Side-chain replacements in a minibinder against Nob1

The target is endoribonuclease Nob1, from Euryarchaeota.

Target sequence: MTLVLDASAFFAEIPLDGPIATTPSVVAELSDTHAKCRFEVLSAAGLRVREPREEDLSRVDAAALRTGDAGVLSGTDRDILALALELSAVLVTDDFAVQNVAHRLGIETRSIRQRPARPIRWRYRCSGCGRYWKEPGDCPICGAPIKRKLK

Starting binder: NKEEERERIERILSLMKEFFEDLKEAAKDGRDIEELLRYAEKQLKKAKKLLRKDKEEFKRLIKALLRLLERIEEEIKRQRQ

Modelled complex:
Amino acid sequence: MTLVLDASAFFAEIPLDGPIATTPSVVAELSDTHAKCRFEVLSAAGLRVREPREEDLSRVDAAALRTGDAGVLSGTDRDILALALELSAVLVTDDFAVQNVAHRLGIETRSIRQRPARPIRWRYRCSGCGRYWKEPGDCPICGAPIKRKLK
Amino acid sequence: NKEEERERIERILSLMKEFFEDLKEAAKDGRDIEELLRYAEKQLKKAKKLLRKDKEEFKRLIKALLRLLERIEEEIKRQRQ
Repeated sequence: MTLVLDASAFFAEIPLDGPIATTPSVVAELSDTHAKCRFEVLSAAGLRVREPREEDLSRVDAAALRTGDAGVLSGTDRDILALALELSAVLVTDDFAVQNVAHRLGIETRSIRQRPARPIRWRYRCSGCGRYWKEPGDCPICGAPIKRKLK
Repeated sequence: NKEEERERIERILSLMKEFFEDLKEAAKDGRDIEELLRYAEKQLKKAKKLLRKDKEEFKRLIKALLRLLERIEEEIKRQRQ
């Protein structure tokens, strides 16, 4: 099952369990370094970038008129909806207007999940015996260097 | 296709360096964050070495490094409110 990603999918760690695709208009909206970096990493893992077809864009426009969302859909929103139609994909988005139009078109949607920030903690592990300590240094037990590891 | 892959890898490394430098600037007053950034810099250098030796390990390290940089960014935001 292919997933079509909107722009917000590039600002958070999202579990992606299948082939992934997006549109050139989404890529053009990625303005900060973090989002651009995530795009390139996903592209190396197989993310496809594909223009939607005009026939699918026409279907999106018609559906958006029926839902009353035509005035609030961006060109990018139209593009990802049209691509999801073409690929019979699940559309990854939290935008209500996009969801409304997607449901009118029979497109399944999936919410974007963001994890709350957690404090970063170092752990320190003896390179000899594998015991964990709270500080770096030489292991009190076996004398080997205690090396830091990120939790 | 090989040329496209090489160009993408170069963009990844360039963007990760840029992301790292942005975080370094944002974290000027955070002592613990500077240590995390030094660790991230070492991982980036490791990734550059792995590229010619083990492409699959490179891809794994790049994914892990991206996650690390994202966690550092979130920590900076948390300390800055």

All structures and outcomes here are computed rather than measured, with each predicted complex scored at its interface.

Problem 1. Binder I12 rests against target E40 and V41, while binder L13 and E21 have no regular partner on the target. How does I12M+L13F+E21Q compare with the start?

Solution. It scores far below the start, which remains the running best. The binder cannot be placed reliably, so there are no new contacts to read. Losing the branched isoleucine at the interface is a plausible cause, although the other replacements may contribute.

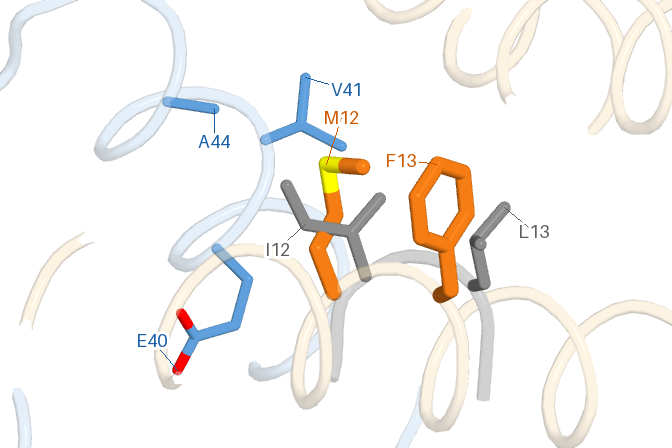
Binder I12M+L13F is shown with target E40, V41 and A44, with old side chains gray, new ones orange and target residues blue. The close-ups each come from a single predicted structure, whose polar contacts are dashed; the description keeps to bonds found in a majority of the models.

Problem 2. Binder M16 touches target C37, and binder L68 touches target L150. What happens when both become aromatic in M16F+L68F?

Solution. The design scores below the running best. Binder F16 reaches target V41 as well as C37, but F68 loses hold of the target, and binder Y39 leaves target W122. The cost probably lies in these losses on the target's strands.

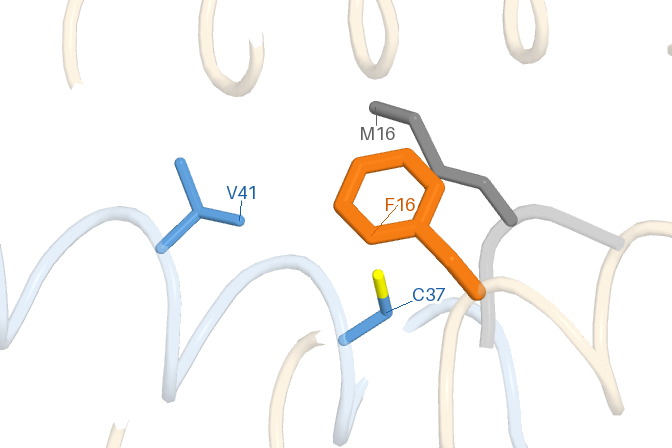
Binder M16F is shown beside target C37 and V41.

Problem 3. Neither K59 nor L61, in the binder's third helix, consistently touches the target. What does K59F+L61V do?

Solution. It scores above the start and becomes the running best, so both replacements carry forward. Binder F59 now lies against target A44, while binder V61 stays out of the interface. A ring covering alanine's methyl group adds nonpolar contact and likely helps, though the two replacements are not tested separately.

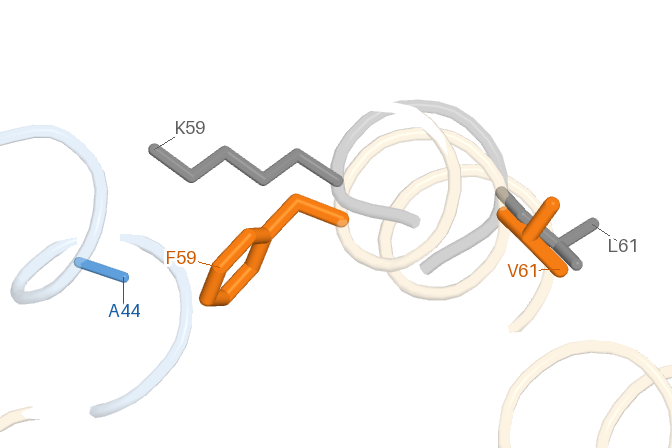
Binder K59F+L61V is shown with target A44.

Problem 4. Binder R8 forms a salt bridge with target E40 and touches S43 and A44. Binder E18 hydrogen-bonds to target T33, and binder E70 pairs with target H34 and R38. How does R8E+E18R+E70P fare?

Solution. This trial scores far below the running best and yields no dependable binding geometry. A glutamate could repel target E40, and a proline could distort the binder's third helix, but neither effect is isolated.

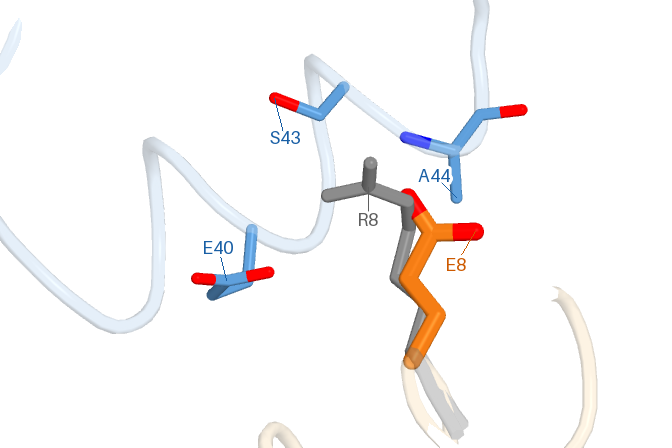
Binder R8E appears with target E40, S43 and A44.

Problem 5. E35, in the binder's second helix, makes a salt bridge with target R148, while binder I72 and E75 graze target I120. What follows from E35L+I72L+E75M?

Solution. The result scores below the running best. None of the new side chains holds a target contact, and binder L36 and Y39 both leave target W122. Leucine cannot pair with a charge, but the wider loss of packing may matter as much.

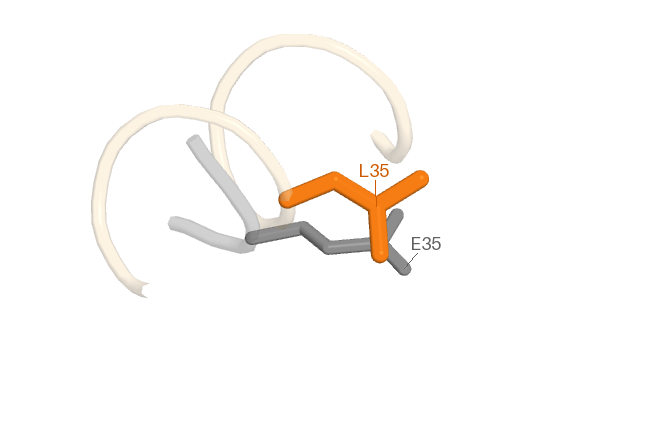
Binder E35L is shown with the old binder laid onto the new pose and no target residue near enough to draw.

Problem 6. Binder R8 pairs with target E40 and lies along S43 and A44, and binder I72 brushes target I120. Where does R8Q+I72T land?

Solution. It scores far below the running best. Binder Q8 still touches target A44 but offers E40 a hydrogen bond in place of the salt bridge, and binder T72 remains marginal. Binder R71 also loses its hydrogen bond to the backbone of target K151. The missing charge may hurt, as may threonine's poorer support for a helix.

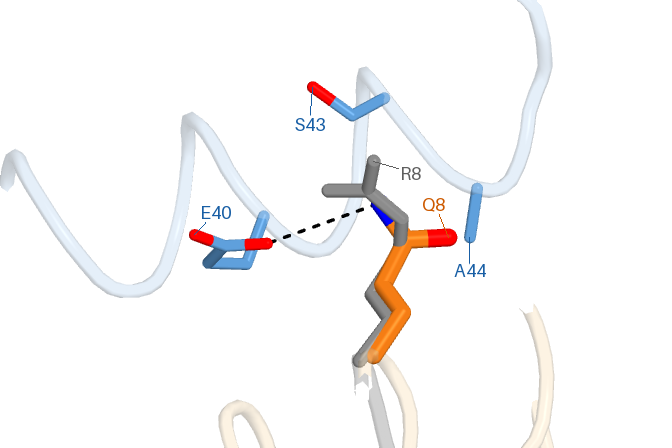
Binder R8Q is drawn with target E40, S43 and A44.

Problem 7. Binder L36 nestles among target I120, W122 and L150, and binder E75 just reaches target I120. What is the effect of L36V+E75K?

Solution. The pair scores below the running best. Neither new residue keeps a target contact, and binder E73 ends up near the like charge of target D32. Valine is probably too short to reach the hydrophobic patch that leucine covers.

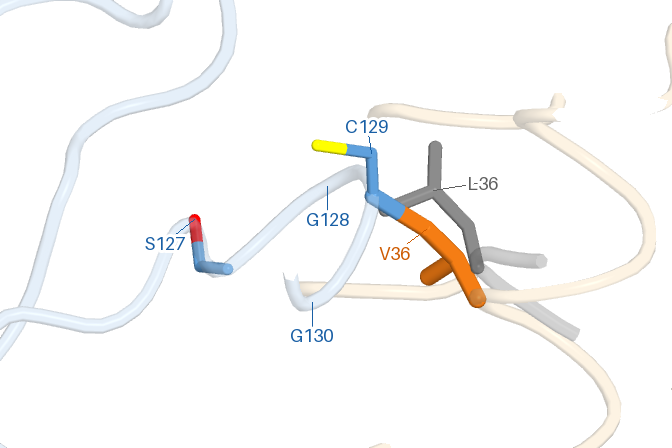
Binder L36V is shown with target S127, G128, C129 and G130, with the old binder laid onto the new pose.

Problem 8. Binder E35 and R67 form salt bridges with target R148 and E13, respectively. How does E35D+R67S compare?

Solution. It scores about level with the running best and is not carried forward. Binder D35 only skims target R148, while binder S67 hydrogen-bonds to target E13. Neither salt bridge seems essential, although added packing of binder R8 against target E40 may offset a loss.

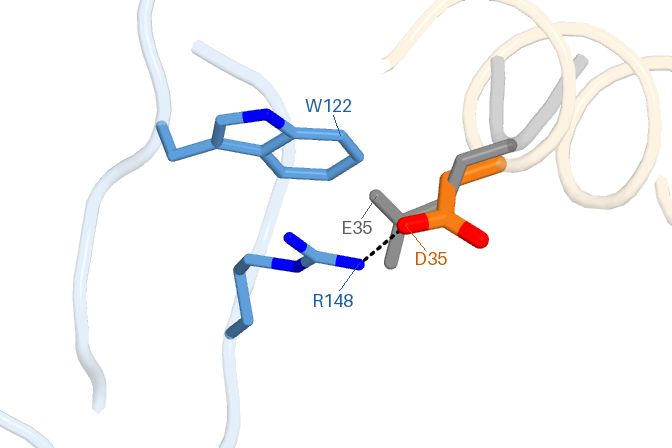
Binder E35D appears beside target W122 and R148.

Problem 9. Binder L36 contacts target I120, W122 and L150, binder L68 shares target L150, and binder E70 bonds with target H34 and R38. What comes of L36Y+L68E+E70N?

Solution. This design scores below the running best. Binder Y36 retains only target L150, binder E68 disengages, and binder N70 touches target H34 without the former hydrogen bond or salt bridge. Poorer cover of the hydrophobic patch and lost polar pairing are both plausible costs.

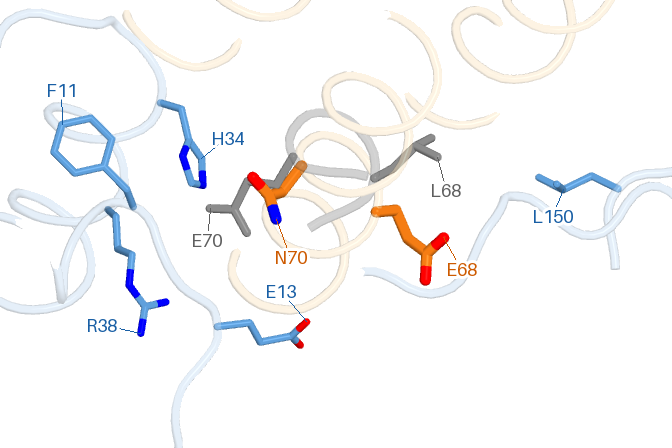
Binder E70N+L68E is shown with target F11, E13, H34, R38 and L150.

Problem 10. Toward the end of the binder's third helix, I72 and R78 lightly touch target I120 and A117, respectively. How does I72Q+R78V turn out?

Solution. It scores far below the running best. Both contacts vanish and the binder shifts, separating its E18, L36 and Y39 from target T33, I120 and W122, respectively. The faint original contacts hardly explain so large a drop. Binder I72 may instead help hold the helices in position.

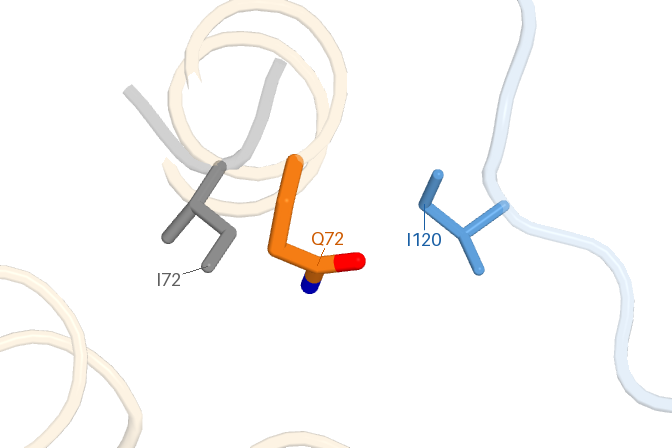
Binder I72Q is drawn with target I120.

Problem 11. Binder I12 sits against target E40 and V41, while binder D22 and R78 graze target T33 and A117, respectively. What does I12N+D22M+R78W bring?

Solution. The trial scores far below the running best, and the prediction gives no trustworthy placement. Polar asparagine is probably a poor substitute for isoleucine beside target V41, but there are no reliable contacts to confirm this.

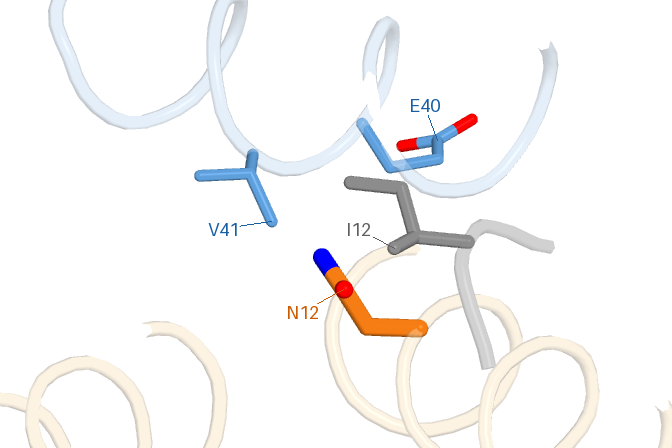
Binder I12N is shown beside target E40 and V41.

Problem 12. Binder R8 engages target E40, S43 and A44, binder F59 covers target A44, and binder L68 meets target L150. How does R8T+F59W+L68M fare?

Solution. Together they score far below the running best. Binder W59 and M68 keep the old partners, but binder T8 scarcely reaches target E40 and A44. Losing arginine's length and charge is the likeliest cause, consistent with the glutamate and glutamine trials at this position.

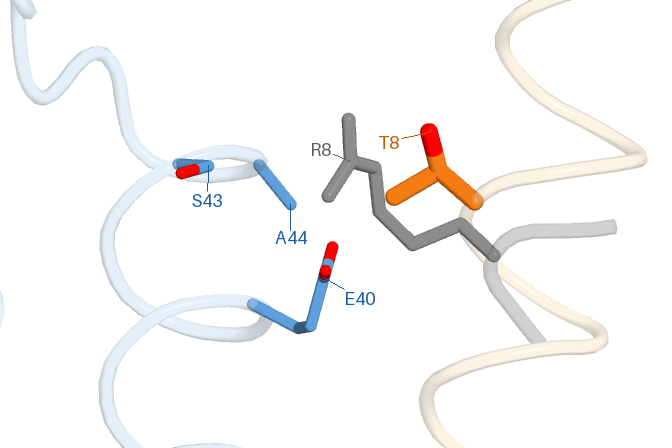
Binder R8T appears with target E40, S43 and A44.

Problem 13. Binder F59 and L68 touch target A44 and L150, respectively. Binder R71 lies on target I120 and hydrogen-bonds to the backbone of target K151. What happens with F59Y+L68K+R71Q?

Solution. It scores below the running best. Binder Y59 keeps target A44, and binder K68 keeps target L150 while taking over the backbone bond. However, binder Q71 makes only glancing contact, and binder E35 and Y39 leave target R148 and W122. The substitute bond apparently cannot make up for these losses.

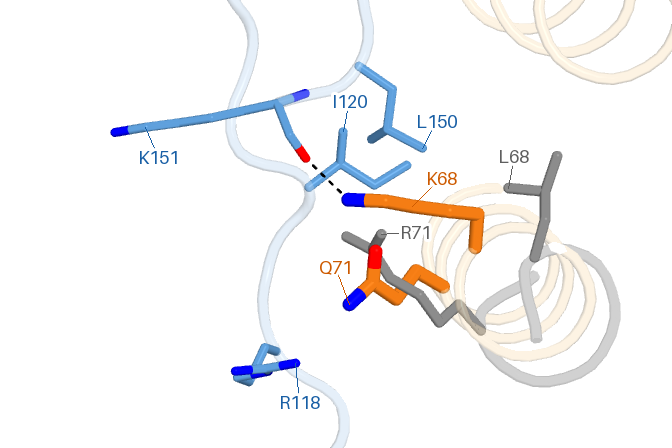
Binder R71Q+L68K is shown with target R118, I120, L150 and K151.

Problem 14. Binder I12 contacts target E40 and V41, binder L51 has no regular target partner, and binder F59 rests on target A44. Where does I12M+L51M+F59V land?

Solution. This combination scores far below the running best. Binder M12 keeps only target E40, binder M51 and V59 make no lasting contact, and binder R8 leaves target S43 and A44. Uncovering this end of the target helix probably drives the drop.

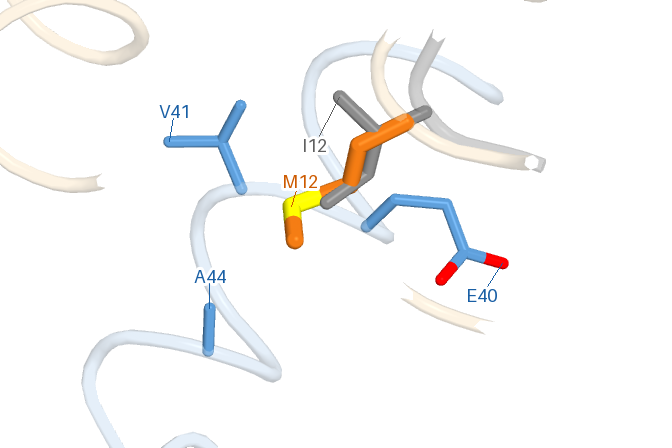
Binder I12M is drawn with target E40, V41 and A44.

Problem 15. Binder M16 touches target C37, while binder D22 and E73 brush target T33 and H34, respectively. What is the effect of M16F+D22E+E73M?

Solution. It scores above the running best and takes its place, carrying all three replacements forward. Binder F16 spans target C37 and V41, the longer binder E22 hydrogen-bonds to target T33, and binder M73 settles against target H34. These gains seem to outweigh losses elsewhere, including binder I12's contact with target V41. M16F also appears in trial 2, which scores below the start, so the credit belongs to the combination.

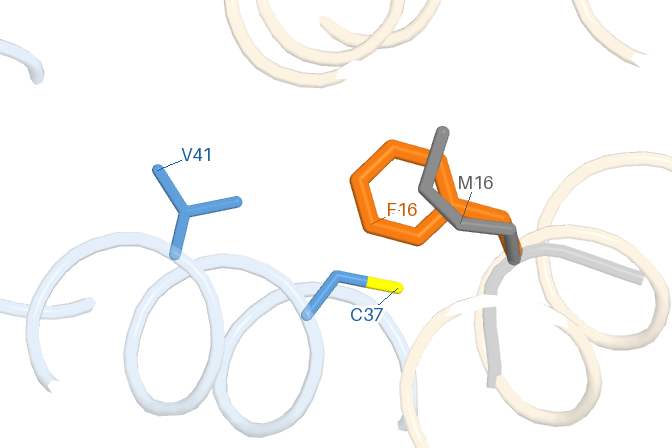
Binder M16F appears with target C37 and V41.

Problem 16. Binder L15 touches target K36, binder F19 covers target T33, H34 and C37, and binder L36 meets target I120 and W122. How does L15A+F19L+L36Q compare?

Solution. The design scores below the running best. Binder A15 touches target C37 instead, binder L19 keeps the same partners, and binder Q36 retains only target I120. Smaller or more polar side chains probably bury less hydrophobic surface, even where their partners are unchanged.

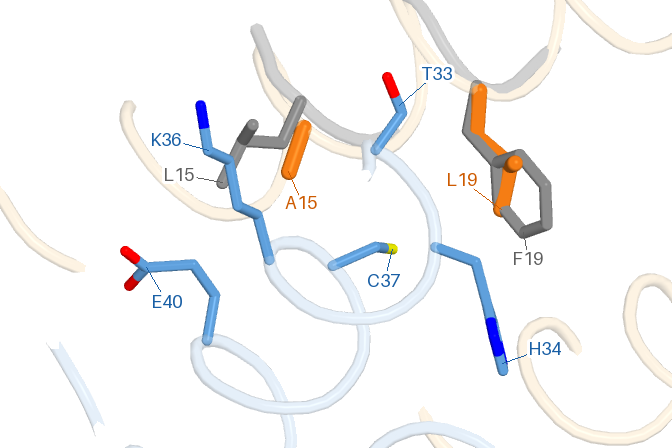
Binder F19L+L15A is shown with target T33, H34, K36, C37 and E40.

Problem 17. Binder L15 and Y39 rest on target K36 and W122, respectively. Binder E70 bonds with target H34 and R38 but sits near the like charge of target E13. What follows from L15H+Y39E+E70K?

Solution. It scores below the running best. Binder H15 gains a hydrogen bond to target E40, and binder K70 pairs with target E13 while giving up the bonds to H34 and R38. Binder E39 disengages, and binder L36 also leaves target W122. The new polar pairs apparently do not repay the lost bonds and aromatic packing.

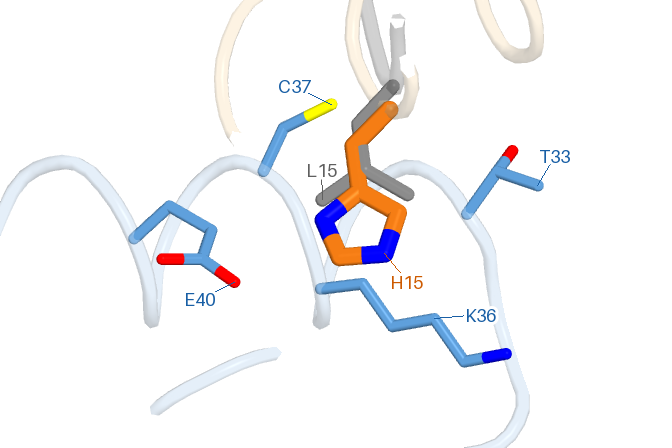
Binder L15H is drawn with target T33, K36, C37 and E40.

The overall best design comes from trial 15 and carries M16F+D22E+K59F+L61V+E73M. It scores far above the start, and its interface is predicted with confidence.

Final binder: NKEEERERIERILSLFKEFFEELKEAAKDGRDIEELLRYAEKQLKKAKKLLRKDKEEFFRVIKALLRLLERIMEEIKRQRQ

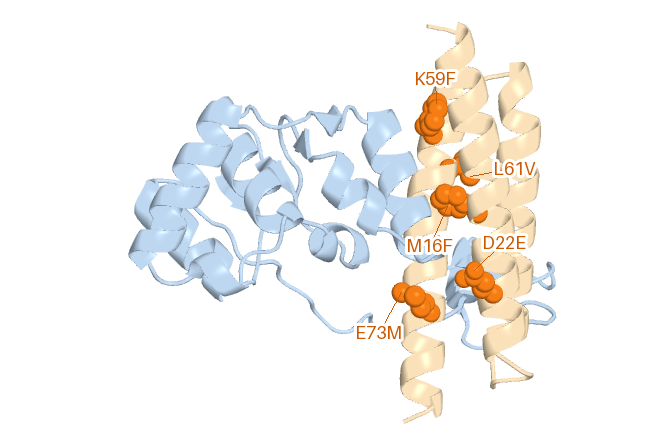
The whole final complex shows the target in pale blue and the binder in pale orange, with side chains that differ from the start as orange spheres.

The predictions favor a binder that covers two target surfaces, although every lesson here rests on replacements made in groups. Along the target helix from T33 to A44, they favor substantial hydrophobic side chains at binder I12, L15, F16, F19, F59, L66 and M73. Long polar residues border this packing: binder R8 near target A44, binder R11 paired with target E40, binder E22 bonded to target T33, and binder E70 engaging target H34 and R38.

On the target patch formed by I120, W122 and L150, the predictions favor leucines at binder positions 36 and 68, an aromatic ring at 39 and a long arginine at 71. The salt bridges from binder E35 and R67 appear more negotiable.

Designs score lower when they shorten or add polarity to the binder's hydrophobic contacts, or give up the pairing of its E70. The largest predicted drops accompany replacing binder R8 or I12, or putting a polar residue at binder position 72, so these are the first changes to avoid.